Shaping a nanobody against a PAAR domain protein

How does a nanobody grip a surface made largely of loops? This site, on a PAAR domain-containing protein from Oxalobacteraceae, mixes greasy side chains with exposed backbone. A binder must cover the former without stranding the latter's polar groups. All structures and outcomes here are computed, and none comes from a measurement.

Target sequence: MGERAIIRQGDRTSHGGTVVEGHPFLLIYGKPAAGAGHKVHCPRCPGNVVIVEGAVNATMMGVRVAVEGMKTSCGATLIASQITATIECGSGFTTAPSTAAPVASAATKVDPSVKTLSRLV

Starting nanobody: QVQLQESGGGLVQAGGSLRLSCAASGTTLRYYNLGWYRQAPGKEREFVATIDEYGDTYYADSVKGRFTISRDNAKNTVYLQMNSLKPEDTAVYYCAVVRIGRGLSFYWGQGTQVTVSS

Structure prediction before any mutation:
């Protein structure tokens, strides 16, 4: 119950989508971990789709790391492709009110090549 | 208290090589993802390379084929071998480490200057 598998770039969603971004600072079996604000391709939903949830105790460089069962902006659930690298989540994913849940560093998309370190302070 | 200390920076001619080291104290790096970032004057820091606890690596496109990240857990150290250096590689290089526990633990080094003259 308390541990959930980390989502990586390349993982699928319940809408048949694919997580297309991750943060290479954290590799999980060779693939970048993904988190709130990272882009998702969704074949069913128009517009830009991003991950909107992340574990509060697993924030790095402004990105909360996402785990299995967390949501995208189009309402899809994230599906992990590995089961051993997990983050201990409390009794739930509640990180902010569901209607106004900001990503870490809010409007700043985390890009390991451009802005991550300026957010550590 | 975890501390990271980079070394090995300096001035080098274009086409040359340097090897950066980052030694840790206050923790063992065995279970950490280790990485290098760089920041050129007036620019944001950018990702360079990472190596996980299993030895899998990931490189920025701009350095792929020229830079090699490695780790020596017995020495508690991560390395960045930089070959075929270009003036655009000029930057302050930072090591960074992250570990999965109940959440994430991460630490940054102080940085070391690399200057590539043409």
């Amino acid at each position: 119950m308390g541990e959930r598998a980390i989502i990586r770039q390349g993982d699928r969603t319940s809408h048949g989508g694919t997580v297309v971004e991750g943060h290479p600072f954290l590799l999980i079996y060779g693939k970048p971990a993904a988190g709130a604000g990272h882009k998702v391709h969704c074949p069913r939903c128009p517009g830009n789709v991003v991950i909107v949830e992340g574990a509060v105790n697993a924030t790095m460089m402004g990105v909360r790391v996402a785990v299995e069962g967390m949501k995208t902006s189009c309402g899809a659930t994230l599906i992990a492709s590995q089961i051993t690298a997990t983050i201990e989540c409390g009794s739930g994913f509640t990180t902010a009110p569901s209607t106004a849940a900001p990503v870490a560093s809010a409007a700043t998309k985390v890009d390991p090549s451009v802005k991550t370190l300026s957010r550590l302070v | 208290q975890v501390q990271l200390q980079e070394s090995g920076g300096g001035l080098v001619q274009a086409g040359g090589s340097l090897r950066l080291s980052c030694a840790a104290s206050g923790t063992t790096l065995r279970y950490y993802n280790l990485g290098w970032y760089r920041q050129a004057p007036g620019k944001e820091r950018e990702f360079v390379a990472t190596i996980d606890e299993y030895g899998d690596t990931y490189y920025a496109d701009s350095v792929k084929g020229r830079f090699t990240i490695s780790r020596d857990n017995a020495k508690n150290t991560v390395y960045l071998q930089m070959n075929s250096l270009k003036p655009e590689d000029t930057a302050v290089y930072y090591c960074a480490v992250v570990r999965i526990g109940r959440g994430l633990s991460f630490y940054w080094g102080q940085g070391t200057q690399v200057t590539v003259s043409s």

Numbering runs sequentially along each chain, not by an antibody scheme. Every substitution is in the nanobody, and target residues are labelled as such. Each variant is built on and compared with the template, the best design so far.

1. Problem: What does p.Asp52Glu+p.Tyr58Arg do in CDR2? Solution: Predicted affinity is essentially unchanged, so the template stays. In a shifted pose, the longer Glu52 keeps contact with target Leu27 and adds hydrogen bonds to the backbone of target Tyr29 and Gly30. Arg58 covers the same residues as the tyrosine.

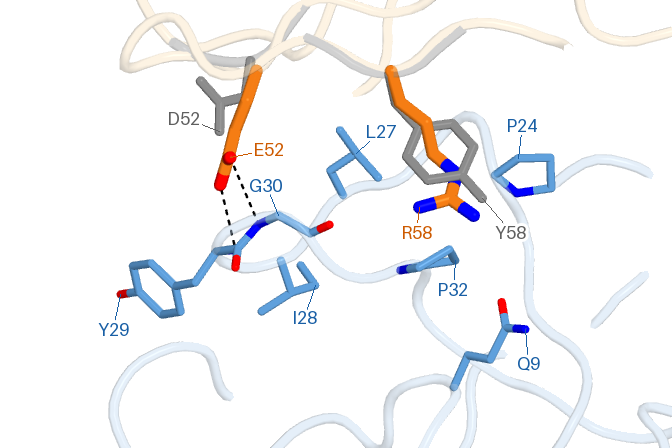
Substitutions p.Asp52Glu+p.Tyr58Arg near target Leu27 and Gly30, old binder overlaid on the new pose, with old side chains gray, new ones orange and target residues blue. Only one of the repeated predictions is pictured each time, with dashes for its possible hydrogen bonds; the text counts only contacts that most of the models share.

2. Problem: And with lysine, in p.Asp52Glu+p.Tyr58Lys? Solution: Again there is no clear predicted change. Glu52 makes the same hydrogen bonds, and Lys58 inherits the tyrosine's contacts with target Pro24, Leu27 and Pro32. Its long carbon chain may stand in for the ring.

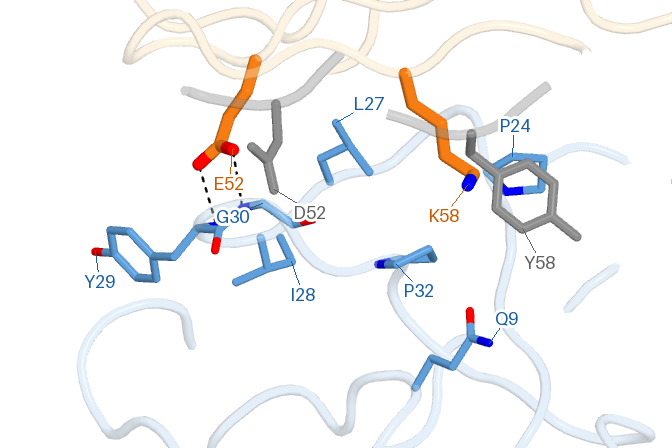
Substitutions p.Asp52Glu+p.Tyr58Lys beside target Pro24, Leu27 and Pro32.

3. Problem: What follows from p.Gly35Ser in CDR1? Solution: Predicted affinity falls. Gly35 has no stable contact with the target, and the serine variant cannot be placed reliably, so the contacts offer no explanation.

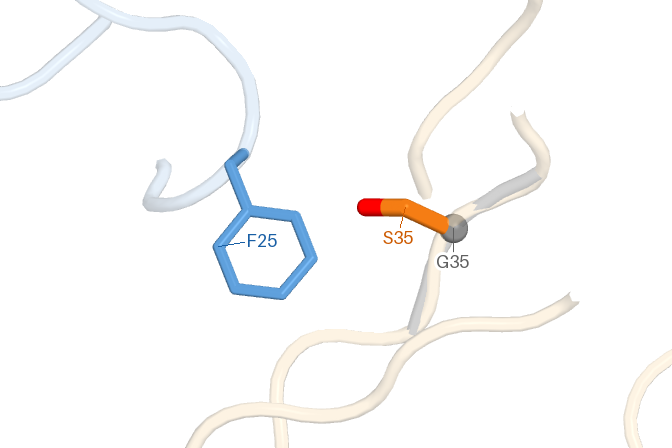
Substitution p.Gly35Ser near target Phe25, overlaid on the template's pose.

4. Problem: How does p.Thr50Tyr+p.Phe106Ala fare? Solution: It is predicted to destabilize the complex severely, and its pose is uncertain. In the template, CDR2's Thr50 hydrogen-bonds to the backbone of target Pro24, while CDR3's Phe106 lies against target Phe25 and Met60. Crowding at 50 or lost hydrophobic cover at 106 could be responsible.

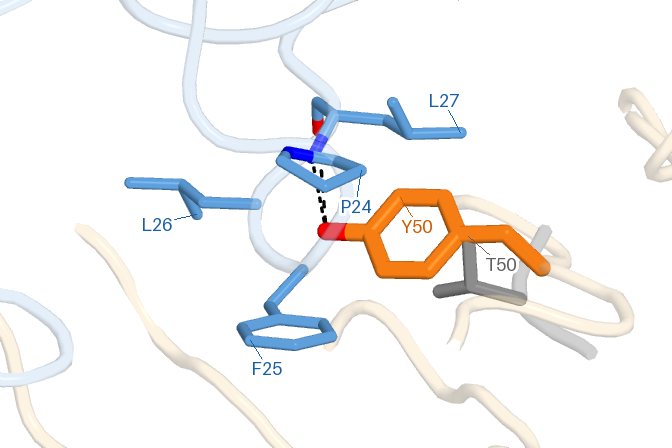
Substitution p.Thr50Tyr beside target Pro24 through Leu27.

5. Problem: What happens to CDR3 with p.Arg102Leu+p.Leu104Glu? Solution: The result is a large predicted loss, with no dependable pose. Leucine cannot reproduce Arg102's salt bridge to target Glu88, and glutamate brings charge where Leu104 meets target Leu26 and Ala58.

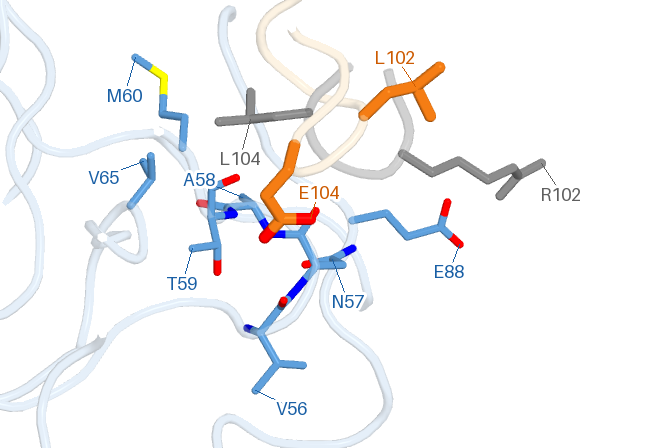
Substitutions p.Arg102Leu+p.Leu104Glu near target Ala58 and Glu88, overlaid on the template's pose.

6. Problem: What about the hydrophobic pairing p.Arg102Leu+p.Leu104Ile? Solution: Predicted affinity is again far lower, and the pose unresolved. Charge at 104 therefore cannot be the whole story. The shared loss of Arg102 is a suspect, though isoleucine's branching near the backbone may also fit poorly.

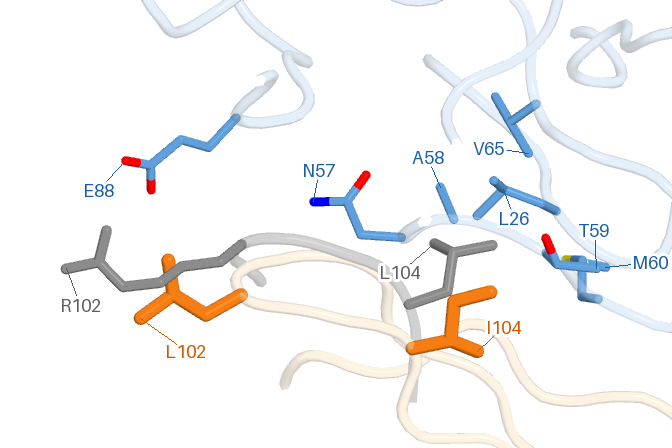
Substitutions p.Arg102Leu+p.Leu104Ile near target Leu26 and Glu88, overlaid on the template's pose.

7. Problem: What comes of p.Asp56Asn+p.Tyr58Leu in CDR2? Solution: Predicted affinity rises, and this becomes the template. As the pose shifts, Asn56 settles against target Gly30, which aspartate only grazed. Leu58 keeps target Pro24 and Leu27 but releases Pro32. A neutral amide may sit more comfortably by the backbone, though neither substitution is isolated.

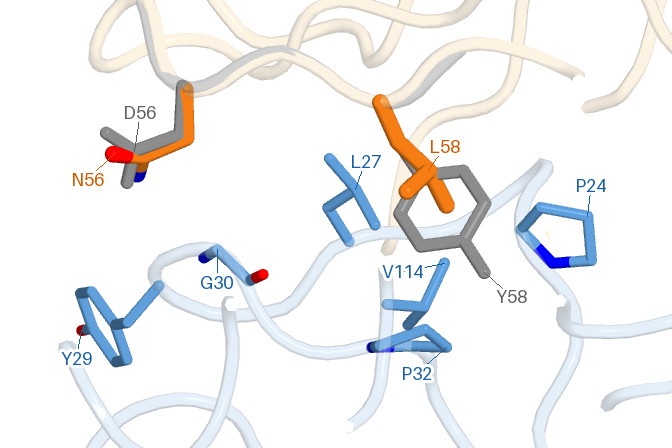
Substitutions p.Asp56Asn+p.Tyr58Leu near target Leu27 and Gly30, old binder overlaid on the new pose.

8. Problem: How does the same loop take p.Asp52Glu+p.Tyr54Gly? Solution: The pair is predicted to stabilize the complex, and both substitutions carry forward. Gly54 gives up the tyrosine's contact with target Tyr29. Glu52 now lies against that residue, extending aspartate's hydrogen bonding from the backbone of target Gly30 to that of Tyr29. The shifted pose also restores Arg102's salt bridge. Glu52 brought no net gain earlier, so its surroundings probably matter.

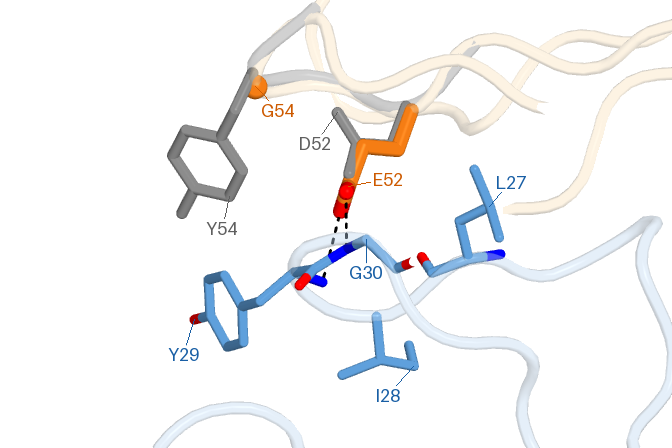
Substitutions p.Asp52Glu+p.Tyr54Gly beside target Leu27 through Gly30, old binder overlaid on the new pose.

9. Problem: What is the effect of p.Asn33Asp+p.Val98Ile? Solution: It is expected to hurt badly, and no reliable pose emerges. CDR1's Asn33 hydrogen-bonds to the backbone of target Leu27, and aspartate lacks its amide donor. Isoleucine adds bulk where CDR3's Val98 meets target Phe25, Leu26 and Met60. Either could explain the drop.

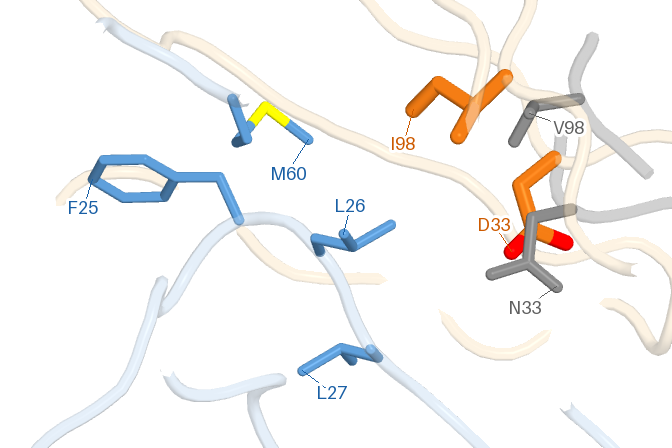
Substitutions p.Asn33Asp+p.Val98Ile near target Phe25, Leu27 and Met60.

10. Problem: Where does p.Leu104Ser+p.Phe106Tyr lead? Solution: To a predicted loss. Ser104 retains target Met60 but loses Leu26, Ala58 and the backbone hydrogen bond to target Asn57. Tyr106 keeps target Met61 while leaving Phe25 and Leu117. These more polar side chains seem to cover the greasy patch less well.

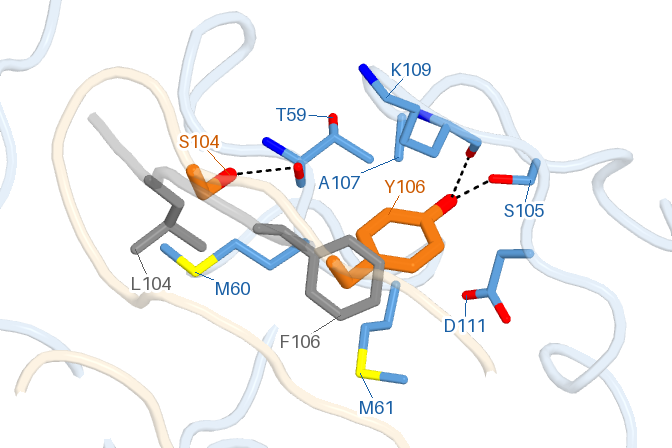
Substitutions p.Leu104Ser+p.Phe106Tyr near target Met60 and Met61.

11. Problem: What do the rings of p.Asn56Phe+p.Ile100His contribute? Solution: Predicted affinity holds about level, and the template is retained. Phe56 adds contact with target Tyr29. In CDR3, His100 keeps target Ile6, trades Leu26 for Ala85 and hydrogen-bonds to the backbone of target Thr86. Arg102 loses its bond to target Asn57, so gains and losses may cancel.

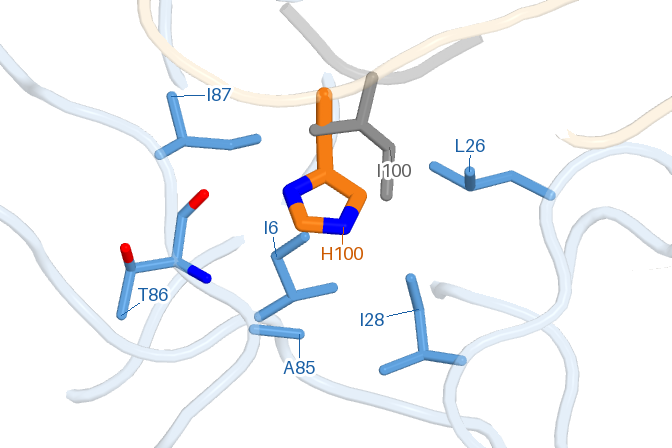
Substitution p.Ile100His among target Ile6, Leu26, Ala85 and Thr86.

12. Problem: What does p.Gly35Ser do on the current template? Solution: Here it is expected to help, and it joins the template. Ser35 only brushes target Pro24 and Phe25, much as glycine brushed Phe25. The pose shifts, and Leu104 gains target Phe25 as framework Tyr37 loses it. The contacts do not explain the reversal from variant 3, but the effect apparently depends on the remodelled CDR2.

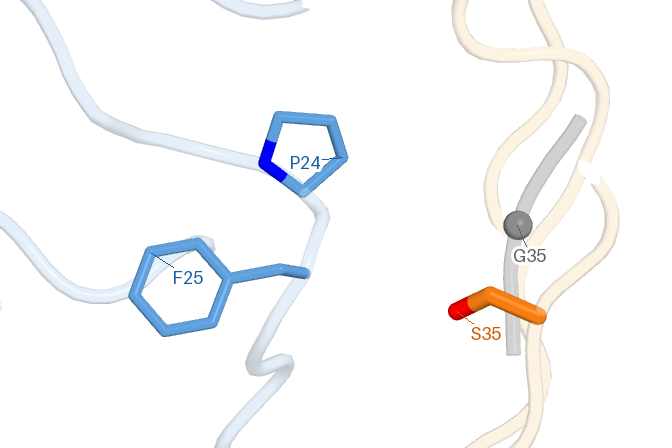
Substitution p.Gly35Ser beside target Pro24 and Phe25.

13. Problem: How does p.Leu58Arg+p.Gly101Thr compare? Solution: The predicted effect is roughly neutral, so neither is kept. Arg58 stays on target Leu27 and exchanges Pro24 for Pro32. In CDR3, Thr101 remains as peripheral as glycine, just skimming target Thr86.

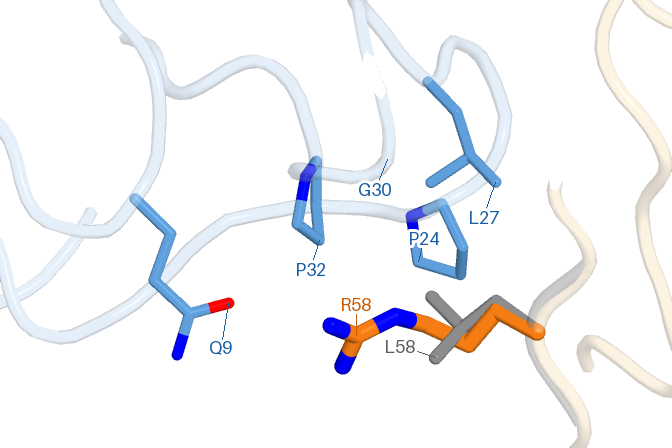
Substitution p.Leu58Arg near target Pro24, Leu27 and Pro32, old binder overlaid on the new pose.

14. Problem: What results from p.Asn33Gly+p.Arg102His? Solution: Predicted affinity falls steeply. Gly33 loses asparagine's contact with target Leu26 and its hydrogen bond to target Leu27. His102 preserves the backbone bonds to target Asn57 and Glu88 but not the salt bridge, as fits a shorter, mostly neutral side chain. Both losses could contribute.

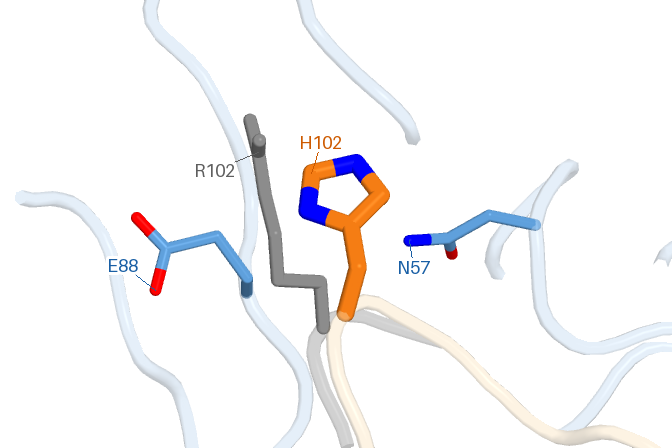
Substitution p.Arg102His near target Asn57 and Glu88, old binder overlaid on the new pose.

15. Problem: What does p.Val98Met do alone? Solution: It brings a large predicted loss. Met98 keeps target Phe25 but touches Leu26 instead of Met60. Nearby, Phe106 also leaves target Met60, and Leu104 leaves target Phe25. Together with the isoleucine variant, this suggests little room beyond valine's size.

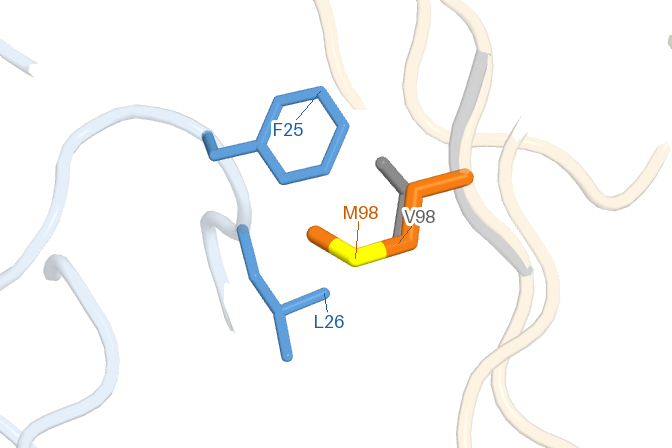
Substitution p.Val98Met beside target Phe25 and Leu26, old binder overlaid on the new pose.

16. Problem: How do the serines of p.Thr57Ser+p.Leu104Ser behave? Solution: They are predicted to destabilize the complex strongly, leaving the pose in doubt. CDR2's Thr57 scarcely reaches target Leu27, whereas Leu104 rests on target Phe25 and Ala58. Losing the leucine is the likelier cause, though it is not tested alone.

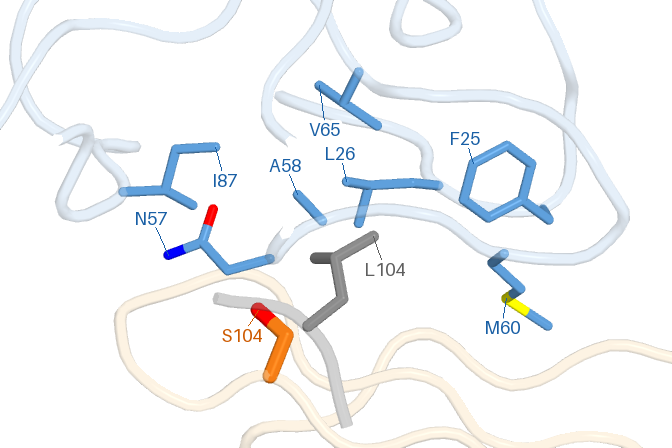
Substitution p.Leu104Ser near target Phe25 and Ala58, overlaid on the template's pose.

17. Problem: What about the aromatic pair p.Leu58Tyr+p.Leu104Phe? Solution: Predicted affinity is much lower. Tyr58 moves from target Pro24 and Leu27 to Tyr29 and Gly30. Phe104 swaps target Phe25 for Leu26 and Met60 and loses the backbone bond to target Asn57, while Asn33 loses its hydrogen bond too. The extra bulk may push the nanobody out of register.

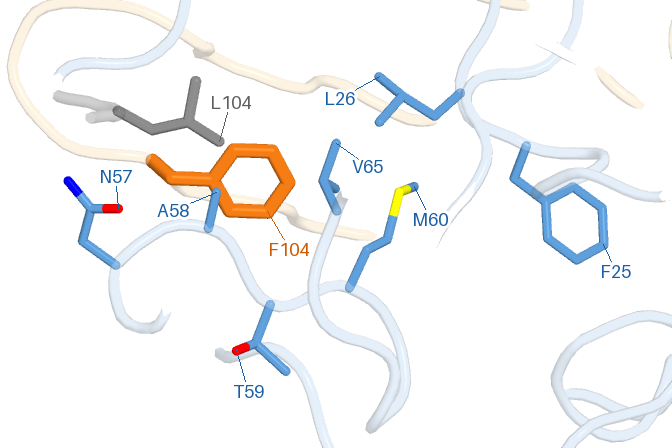
Substitution p.Leu104Phe among target Leu26, Asn57, Ala58 and Met60.

The best design overall is variant 12, carrying p.Gly35Ser+p.Asp52Glu+p.Tyr54Gly+p.Asp56Asn+p.Tyr58Leu. Its interface is modelled with confidence, and its predicted affinity is far higher than the starting nanobody's.

Final sequence: QVQLQESGGGLVQAGGSLRLSCAASGTTLRYYNLSWYRQAPGKEREFVATIEEGGNTLYADSVKGRFTISRDNAKNTVYLQMNSLKPEDTAVYYCAVVRIGRGLSFYWGQGTQVTVSS

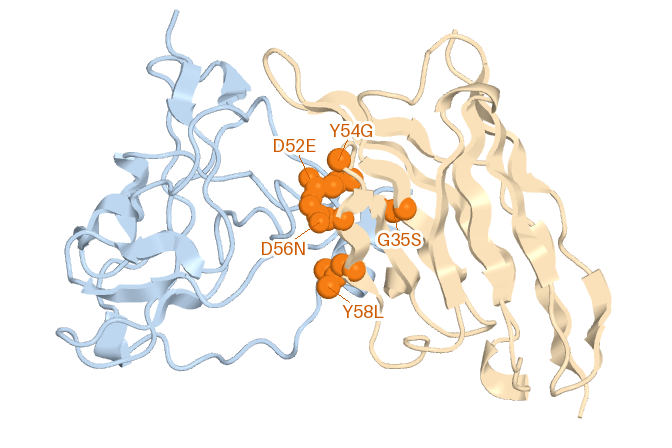
The final complex, target pale blue and nanobody pale orange, with side chains that differ from the start as orange spheres.

So what does this target want? The predictions favor well-fitted hydrophobic side chains over target Phe25, Ala58 and Met60: compact Val98, Leu104 and aromatic Phe106, with Ile100 nearby on target Ile6 and Leu26. They also favor polar partners, with Asn33 bonding to the backbone of target Leu27, Glu52 to that of target Tyr29 and Gly30, and a long, positive Arg102 pairing with target Glu88. The main chain at 102 and 104 adds bonds to target Asn57.

In CDR2, the favored combination includes small Thr50, Gly54, neutral Asn56 and Leu58, although 56 and 58 tolerate some variety. Ser35 is favored only with that remodelled loop. The predictions argue against enlarging 98, putting polar or bulkier residues at 104, and giving up Asn33 or Arg102, with the caution that only the evidence at 98 includes a lone substitution.